# Nanobody changes against a Rhodococcus carboxypeptidase regulatory-like domain-containing protein

Target sequence: MTQLRIVVPEDFIMDGMASIPEVGDRVGYLLQFQEGRPQANPEMSNRVLARVEVLNEGRLSAGRIDPSGTSHPGTYSMQLHGDGWRAYFRSSRLYQDTATLTGTFGAGWPGVIPIDTETTGVVTRCQLITRVSYPDSAGRHTQPSTDTLGPVPEGQKGFRLGLVPVGPAPQGASGWVAMSPPQDGPWTREAGILVELETSAPQPH

Starting nanobody, numbered sequentially like the target: QVQLVESGGGLVQAEGSLRLSCLVSGDVSGILSMGWYRQAPGKQREFVARIFSNDVTYYADSVRGRFTISKDNSKKTLYLQMGSLQPEDTAVYYCRLTGSFYYWGQGTQVTVSS

Predicted starting complex, target first:
Amino acid sequence: MTQLRIVVPEDFIMDGMASIPEVGDRVGYLLQFQEGRPQANPEMSNRVLARVEVLNEGRLSAGRIDPSGTSHPGTYSMQLHGDGWRAYFRSSRLYQDTATLTGTFGAGWPGVIPIDTETTGVVTRCQLITRVSYPDSAGRHTQPSTDTLGPVPEGQKGFRLGLVPVGPAPQGASGWVAMSPPQDGPWTREAGILVELETSAPQPH
Amino acid sequence: QVQLVESGGGLVQAEGSLRLSCLVSGDVSGILSMGWYRQAPGKQREFVARIFSNDVTYYADSVRGRFTISKDNSKKTLYLQMGSLQPEDTAVYYCRLTGSFYYWGQGTQVTVSS
Repeated sequence: MTQLRIVVPEDFIMDGMASIPEVGDRVGYLLQFQEGRPQANPEMSNRVLARVEVLNEGRLSAGRIDPSGTSHPGTYSMQLHGDGWRAYFRSSRLYQDTATLTGTFGAGWPGVIPIDTETTGVVTRCQLITRVSYPDSAGRHTQPSTDTLGPVPEGQKGFRLGLVPVGPAPQGASGWVAMSPPQDGPWTREAGILVELETSAPQPH
Repeated sequence: QVQLVESGGGLVQAEGSLRLSCLVSGDVSGILSMGWYRQAPGKQREFVARIFSNDVTYYADSVRGRFTISKDNSKKTLYLQMGSLQPEDTAVYYCRLTGSFYYWGQGTQVTVSS
């Protein structure tokens, strides 16, 4: 059995794909893996040993330029196979055979993850992810953010997004106020749940 | 700075149709998906529909088969085609961009009369 740390994003939960789990719950997620370490919180990363299955015959995807003019280089698509888990993995490097990788697991949507990487297990810990970013001189939050972990408040169902009104509400309105990140100070928001999962062995029964 | 402007709401009779639009302006690099949410009086804001950059879509069970989300990247516009509207669909509808950014529009009111 293997312990995984999985980011379950707030929008995945708010969109009804999952609920905030409790310790002892048995859950399943389609996993994706992103290589790299979060600088602000190493507790969110995993170091794993995996067999690498190369997808799409090892073809590098075409690079693209999005509508804003930003270039996105191509990636190799791979499936990682670990002890009791699988994950979808894209990288500019082609890994083969066996790899030791450091990075972050995330729960993802069917169809966006193009293969079945469902990993099931028992929840051993849940932590609320709080993200903080700081505005640049133009009031935009484009700088790297810092993630911190804390207890999930009892009874929490949704997430606080930390948005503030842009201007005064229209007369007599509710829910009509334009909202954006704070332009004059830090933007603090709840980003999701870090789930620690004890996975089952891959053996069928 | 990203701005979202919803439009197309209004008063409609039950079984009627509306098309909501969300015009997106500003730098949208880093956006993974776009979606519609709604908030009825006295209720929490709830998910309606979502479309990813690869055109994969998701719908809340309460609207599946009646609503269609789409986008037009050249116009930077997100759409929600709402059909077979019922009084329970009455709400303020919001568009949202999701990814590294968390932006919400101001909302557009939809009222469905019986």

All structures and effects on binding here are a prediction model's estimates, not measurements.

## Round 1: S100D and Y102G

What do two changes in the binder's CDR3 do?

Result: Predicted affinity rises, and this becomes the parent sequence. Ser100 had no steady contact, while Asp100 grazes the target's Arg37 and Arg131, which suit its negative charge. Gly102 gives up tyrosine's packing on target Trp187, but the pose shifts and the binder's Phe101 settles against Trp187 and His141. Removing the tyrosine may make room for it, though neither change is tested alone.

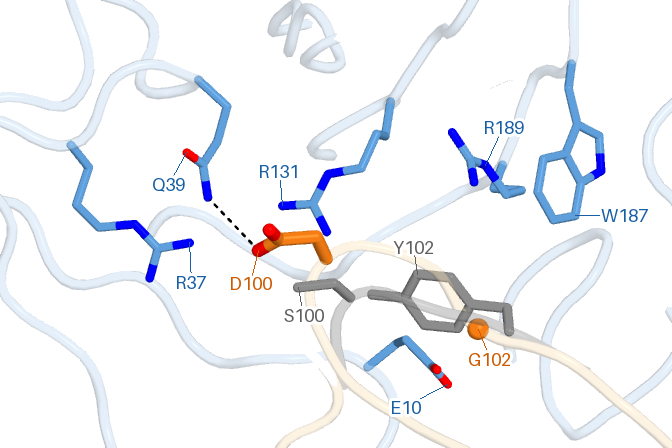
S100D and Y102G with target Arg37, Arg131 and Trp187; old side chains are gray, new ones orange and target residues blue. Here and below, any dashes link polar atoms that lie close in one sampled model; the text goes by what most predictions agree on, which may be fewer bonds.

## Round 2: V28L and F52H

How does leucine in CDR1 fare alongside histidine in CDR2?

Result: The design comes out behind in the prediction and is set aside. The pose shifts, and Leu28 only brushes target Ser68, where valine packed. His52 keeps phenylalanine's contacts with target Trp109 and Val112, but its more polar ring may suit these hydrophobic neighbours less.

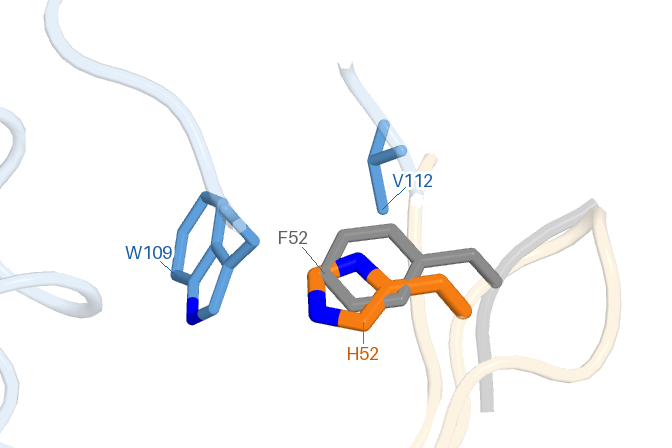
F52H with target Trp109 and Val112.

## Round 3: Y58H and T98M

What about histidine in CDR2 with methionine in CDR3?

Result: The modelled interface deteriorates, so the parent stays. His58 still packs on target Met17 and Trp109 but lacks tyrosine's hydrogen bond to the Pro110 backbone, a plausible cost of its shorter reach. Met98, like threonine, hardly meets target Asp11. In the shifted pose, binder Asn54 also loses its hydrogen bond to target Gly111.

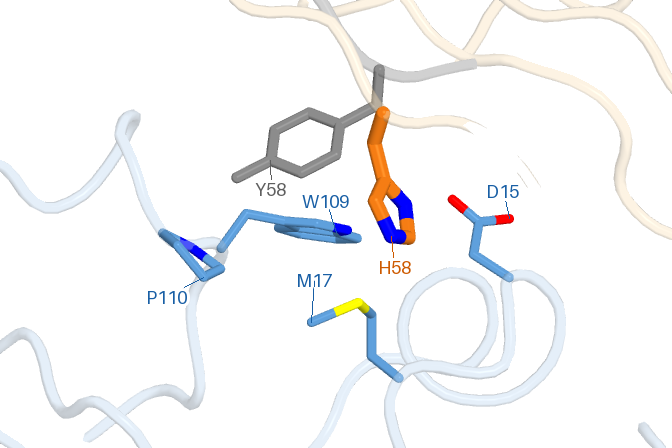
Y58H with target Met17, Trp109 and Pro110.

## Round 4: V28H and D100E

What follows from histidine in CDR1 and a longer acid in CDR3?

Result: Predicted binding is about level, and the parent is kept. His28 loses valine's contact with target Ser68. Glu100 stays peripheral, skimming target Arg131, Pro144 and Ser145, while binder Phe101 trades Trp187 for Thr142 as the pose moves. Both positions seem tolerant, unless their effects cancel.

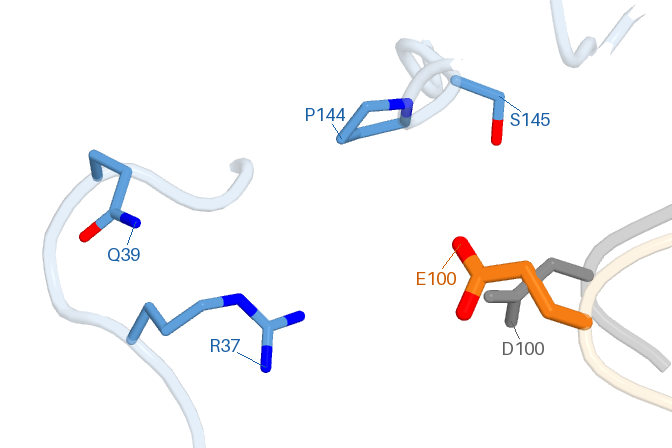
D100E with target Arg37, Pro144 and Ser145.

## Round 5: V56F and F101Y

How does the model respond to a ring in CDR2 and an added hydroxyl in CDR3?

Result: The pair is predicted to impair binding and is dropped. Phe56 keeps target Gly111 but loses valine's packing on Val112. Tyr101 hydrogen-bonds to the backbone of target His141 and Thr142, yet leaves Ser133, Trp187 and Arg189. The new bonds apparently do not repay the lost packing.

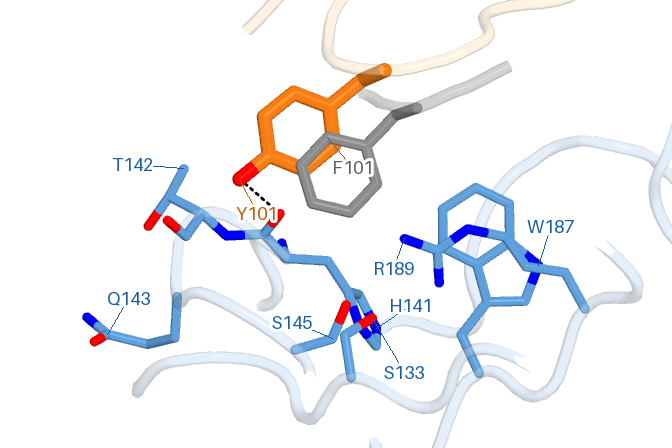
F101Y with target His141, Thr142 and Trp187.

## Round 6: S29Y and S53P

What happens when serines in CDR1 and CDR2 become tyrosine and proline?

Result: The modelled interface improves, making this the new parent sequence. Direct contacts explain little: position 29 swaps a glancing touch on target Ser68 for one on Thr142, and position 53 has no steady contact either way. Elsewhere, binder Arg45 gains packing on target Leu163, and binder Arg50 on Asp15 and Trp109. Proline may stiffen CDR2, but its share is unknown.

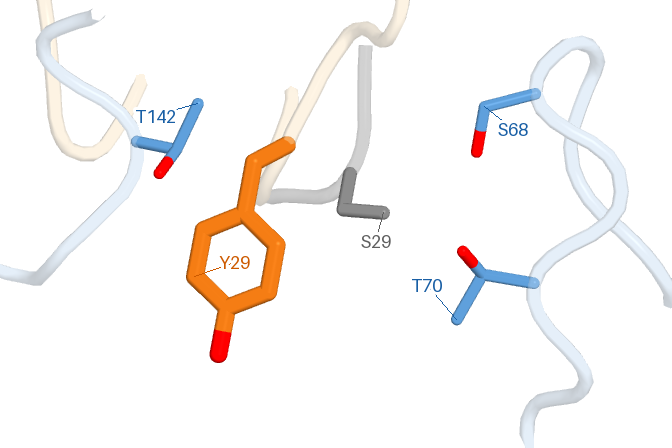
S29Y with target Ser68 and Thr142.

## Round 7: N54H and F101Y

How does tyrosine in CDR3 fare with histidine in CDR2?

Result: Predicted affinity falls sharply, and the parent stands. His54 loses asparagine's light touch on target Gly111 and Val112. Tyr101 keeps target Thr142 and hydrogen-bonds to the Gln143 backbone, but abandons Ser133, His141 and Trp187. Binder Trp104 also loses its hydrogen bond to target Leu161, suggesting a wider loosening.

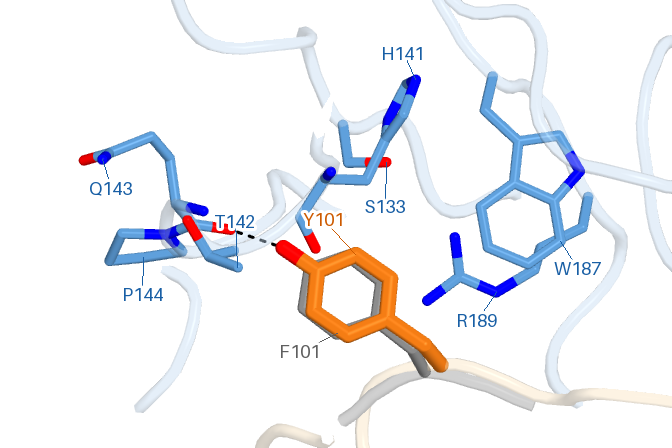
F101Y with target Thr142, Gln143 and Trp187.

## Round 8: F101Y and G102D

And with an aspartate next to that tyrosine in CDR3?

Result: This variant is less likely to bind, by the model, and is not kept. Tyr101 packs along the target's His141–Gln143 loop but again misses Trp187. Where glycine grazed Trp187, Asp102 lies near target Glu10, and the like charges may repel. The pose shifts, breaking the salt bridge from binder Arg96 to target Asp11.

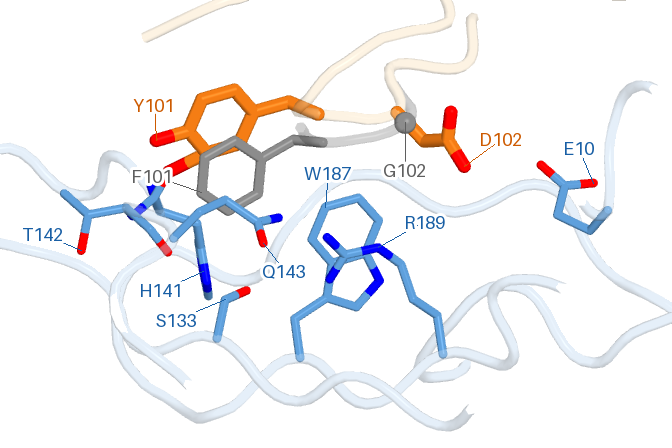
F101Y and G102D with target Glu10, His141 and Trp187.

## Round 9: F52V and F101V

What if phenylalanines in CDR2 and CDR3 both become valine?

Result: The design comes out far behind in the prediction and is discarded. The model cannot place it reliably, so its contacts are unknown. Valine is hydrophobic but probably too small to replace a ring against target Trp109 and Val112, or against His141 and Trp187.

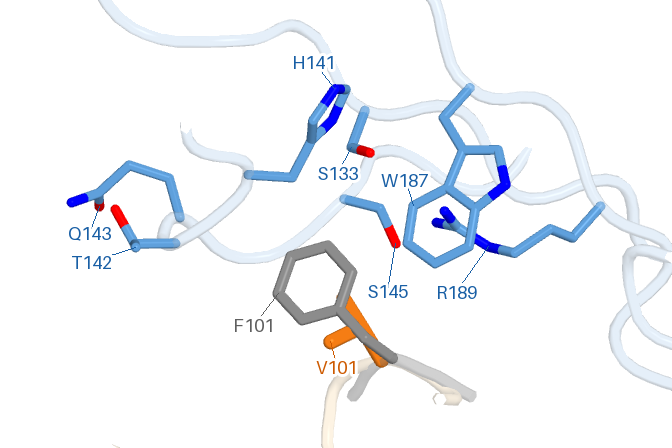
F101V laid onto the parent's pose, with target His141 and Trp187.

## Round 10: R50V and T98K

What does moving a positive charge from CDR2 to CDR3 do?

Result: Predicted affinity falls, so the parent remains. Arg50 formed salt bridges with Asp11 and Asp15 on a target helix and packed on Trp109; valine only grazes Asp15. Lys98 replaces threonine's hydrogen bond to Asp11 with salt bridges to both aspartates, but binder Arg96 loses its bridge to Asp11. Where the charge sits seems to matter.

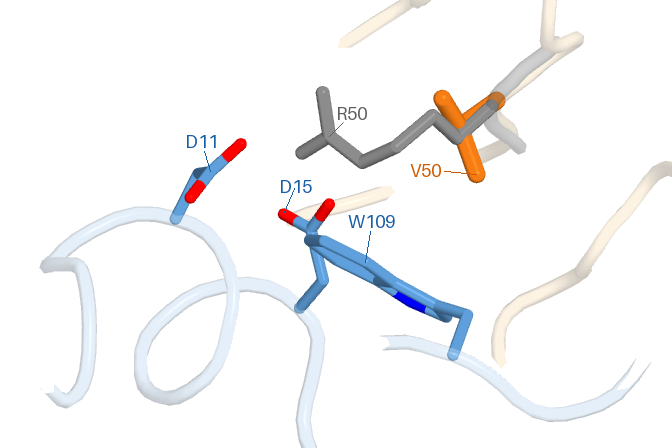
R50V with target Asp11, Asp15 and Trp109.

## Round 11: Y58L and F101A

How do leucine in CDR2 and alanine in CDR3 compare with rings?

Result: The modelled interface deteriorates badly, and neither change is kept. Leu58 retains target Trp109 but loses Met17 and the Pro110 hydrogen bond. Ala101 keeps just a trace of contact with target Trp187. The pose shifts, and new contacts from binder Asp100 and Tyr103 apparently cannot compensate.

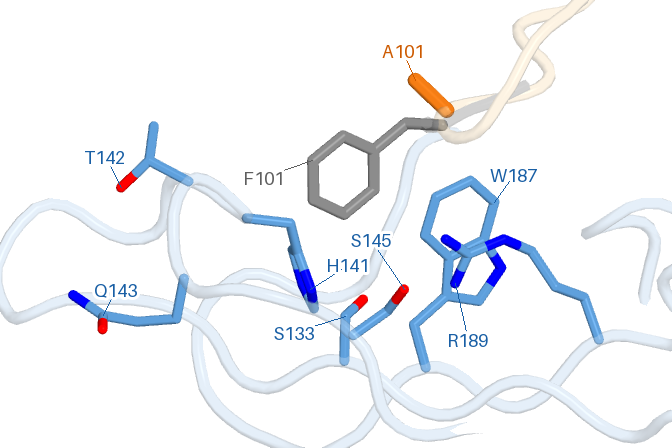
F101A with target Ser133, His141 and Trp187.

## Round 12: F101G and G102D

What comes of glycine followed by aspartate in CDR3?

Result: The pair is predicted to impair binding severely, leaving the parent in place. Neither residue holds a steady contact, so the packing on target His141 and Trp187 disappears. In the altered pose, binder Arg96 and Thr98 also lose their bonds to target Asp11, suggesting that Phe101 helps seat the whole loop.

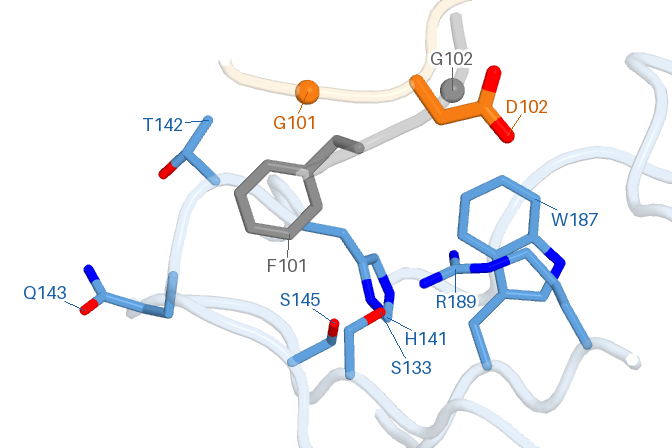
F101G and G102D with target His141 and Trp187.

## Round 13: F52L and T98N

What about leucine in CDR2 with asparagine in CDR3?

Result: The variant is much less likely to bind, by the model, and is dropped. No dependable pose emerges to explain why. Leucine lacks the flat face Phe52 offers target Trp109, and asparagine may not reproduce Thr98's hydrogen bond to target Asp11.

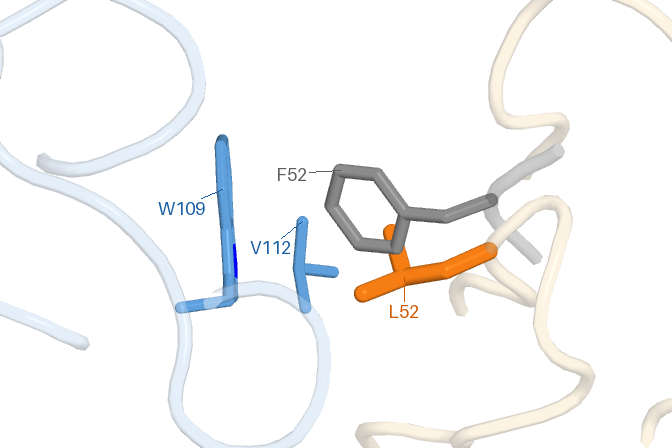
F52L with target Trp109 and Val112.

## Round 14: Y58F and T98W

What happens when CDR2 loses a hydroxyl and CDR3 gains a tryptophan?

Result: Predicted affinity falls steeply, and the parent is retained. Phe58 packs on target Met17, Trp109 and Pro110 but cannot make tyrosine's hydrogen bond. Trp98 packs on target Asp11 without threonine's bond. Its bulk may drive the shift in pose, in which binder Arg50 loses packing on Asp11 and Asp15, and Arg96 its bridge to Asp11.

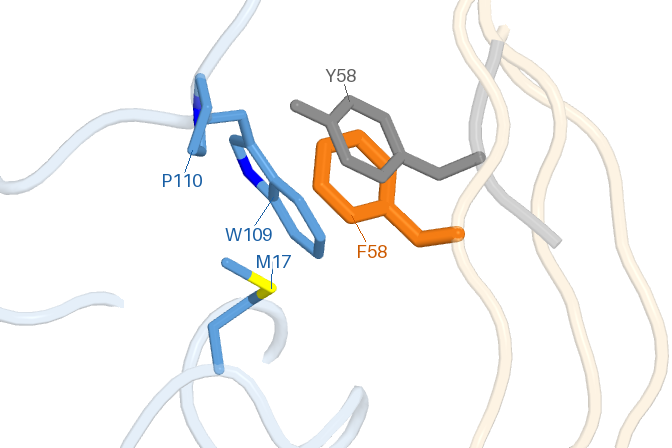
Y58F with target Met17, Trp109 and Pro110.

## Round 15: F52M and F101N

How do methionine in CDR2 and asparagine in CDR3 compare with phenylalanines?

Result: The design lands far behind in the prediction and is not adopted. Its placement is too uncertain to read contacts. Flexible methionine and small, polar asparagine are probably poor substitutes for rings against target Trp109 and Trp187.

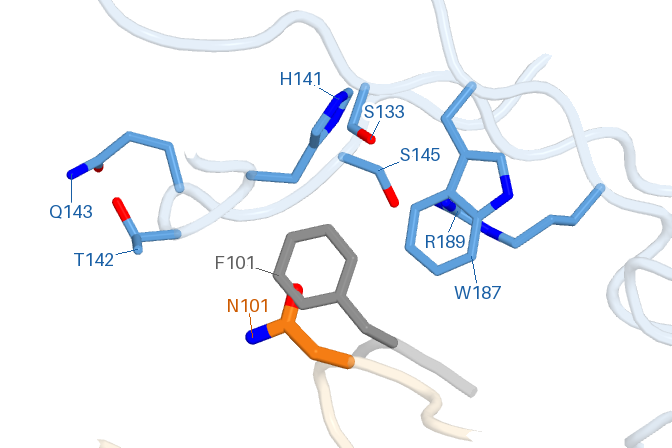
F101N laid onto the parent's pose, with target His141 and Trp187.

## The final design

The best design comes from round 6 and carries S29Y, S53P, S100D and Y102G. It is predicted to bind far better than the start, with moderate confidence in the modelled interface.

Final sequence: QVQLVESGGGLVQAEGSLRLSCLVSGDVYGILSMGWYRQAPGKQREFVARIFPNDVTYYADSVRGRFTISKDNSKKTLYLQMGSLQPEDTAVYYCRLTGDFGYWGQGTQVTVSS

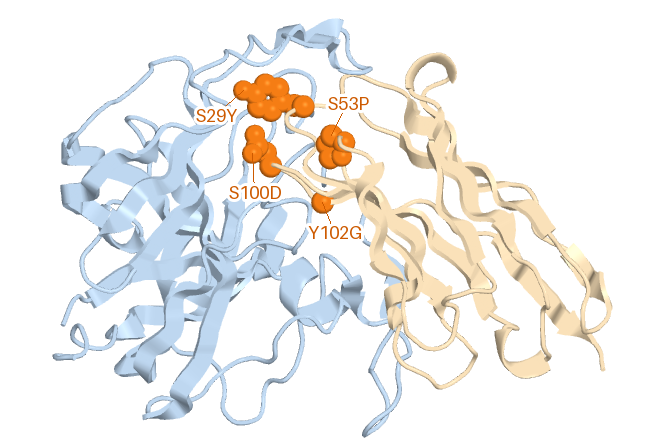
The final complex, with the target pale blue, the binder pale orange and side chains that differ from the start as orange spheres.

## What this target wants

Because changes came in pairs, these preferences are inferences. The predictions favor positive charge facing the target's Glu10, Asp11 and Asp15, supplied by binder Arg50 and Arg96, with small, polar Thr98 bonding to Asp11. Against the target's Trp109–Val112 loop, they favor binder Phe52, compact Val56 and Tyr58, whose hydroxyl reaches the Pro110 backbone.

They also favor phenylalanine at binder position 101, spanning target Trp187 and the His141–Gln143 loop, with glycine at 102. The binder's framework completes the interface: Tyr37 and Phe47 meet target Asp15, and Trp104 packs on Leu161 and Leu163.

In the binder, the predictions argue against non-aromatic residues at 52 or 101, tyrosine at 101, an acid at 102, larger residues at 98, and giving up Arg50 or the Tyr58 hydroxyl.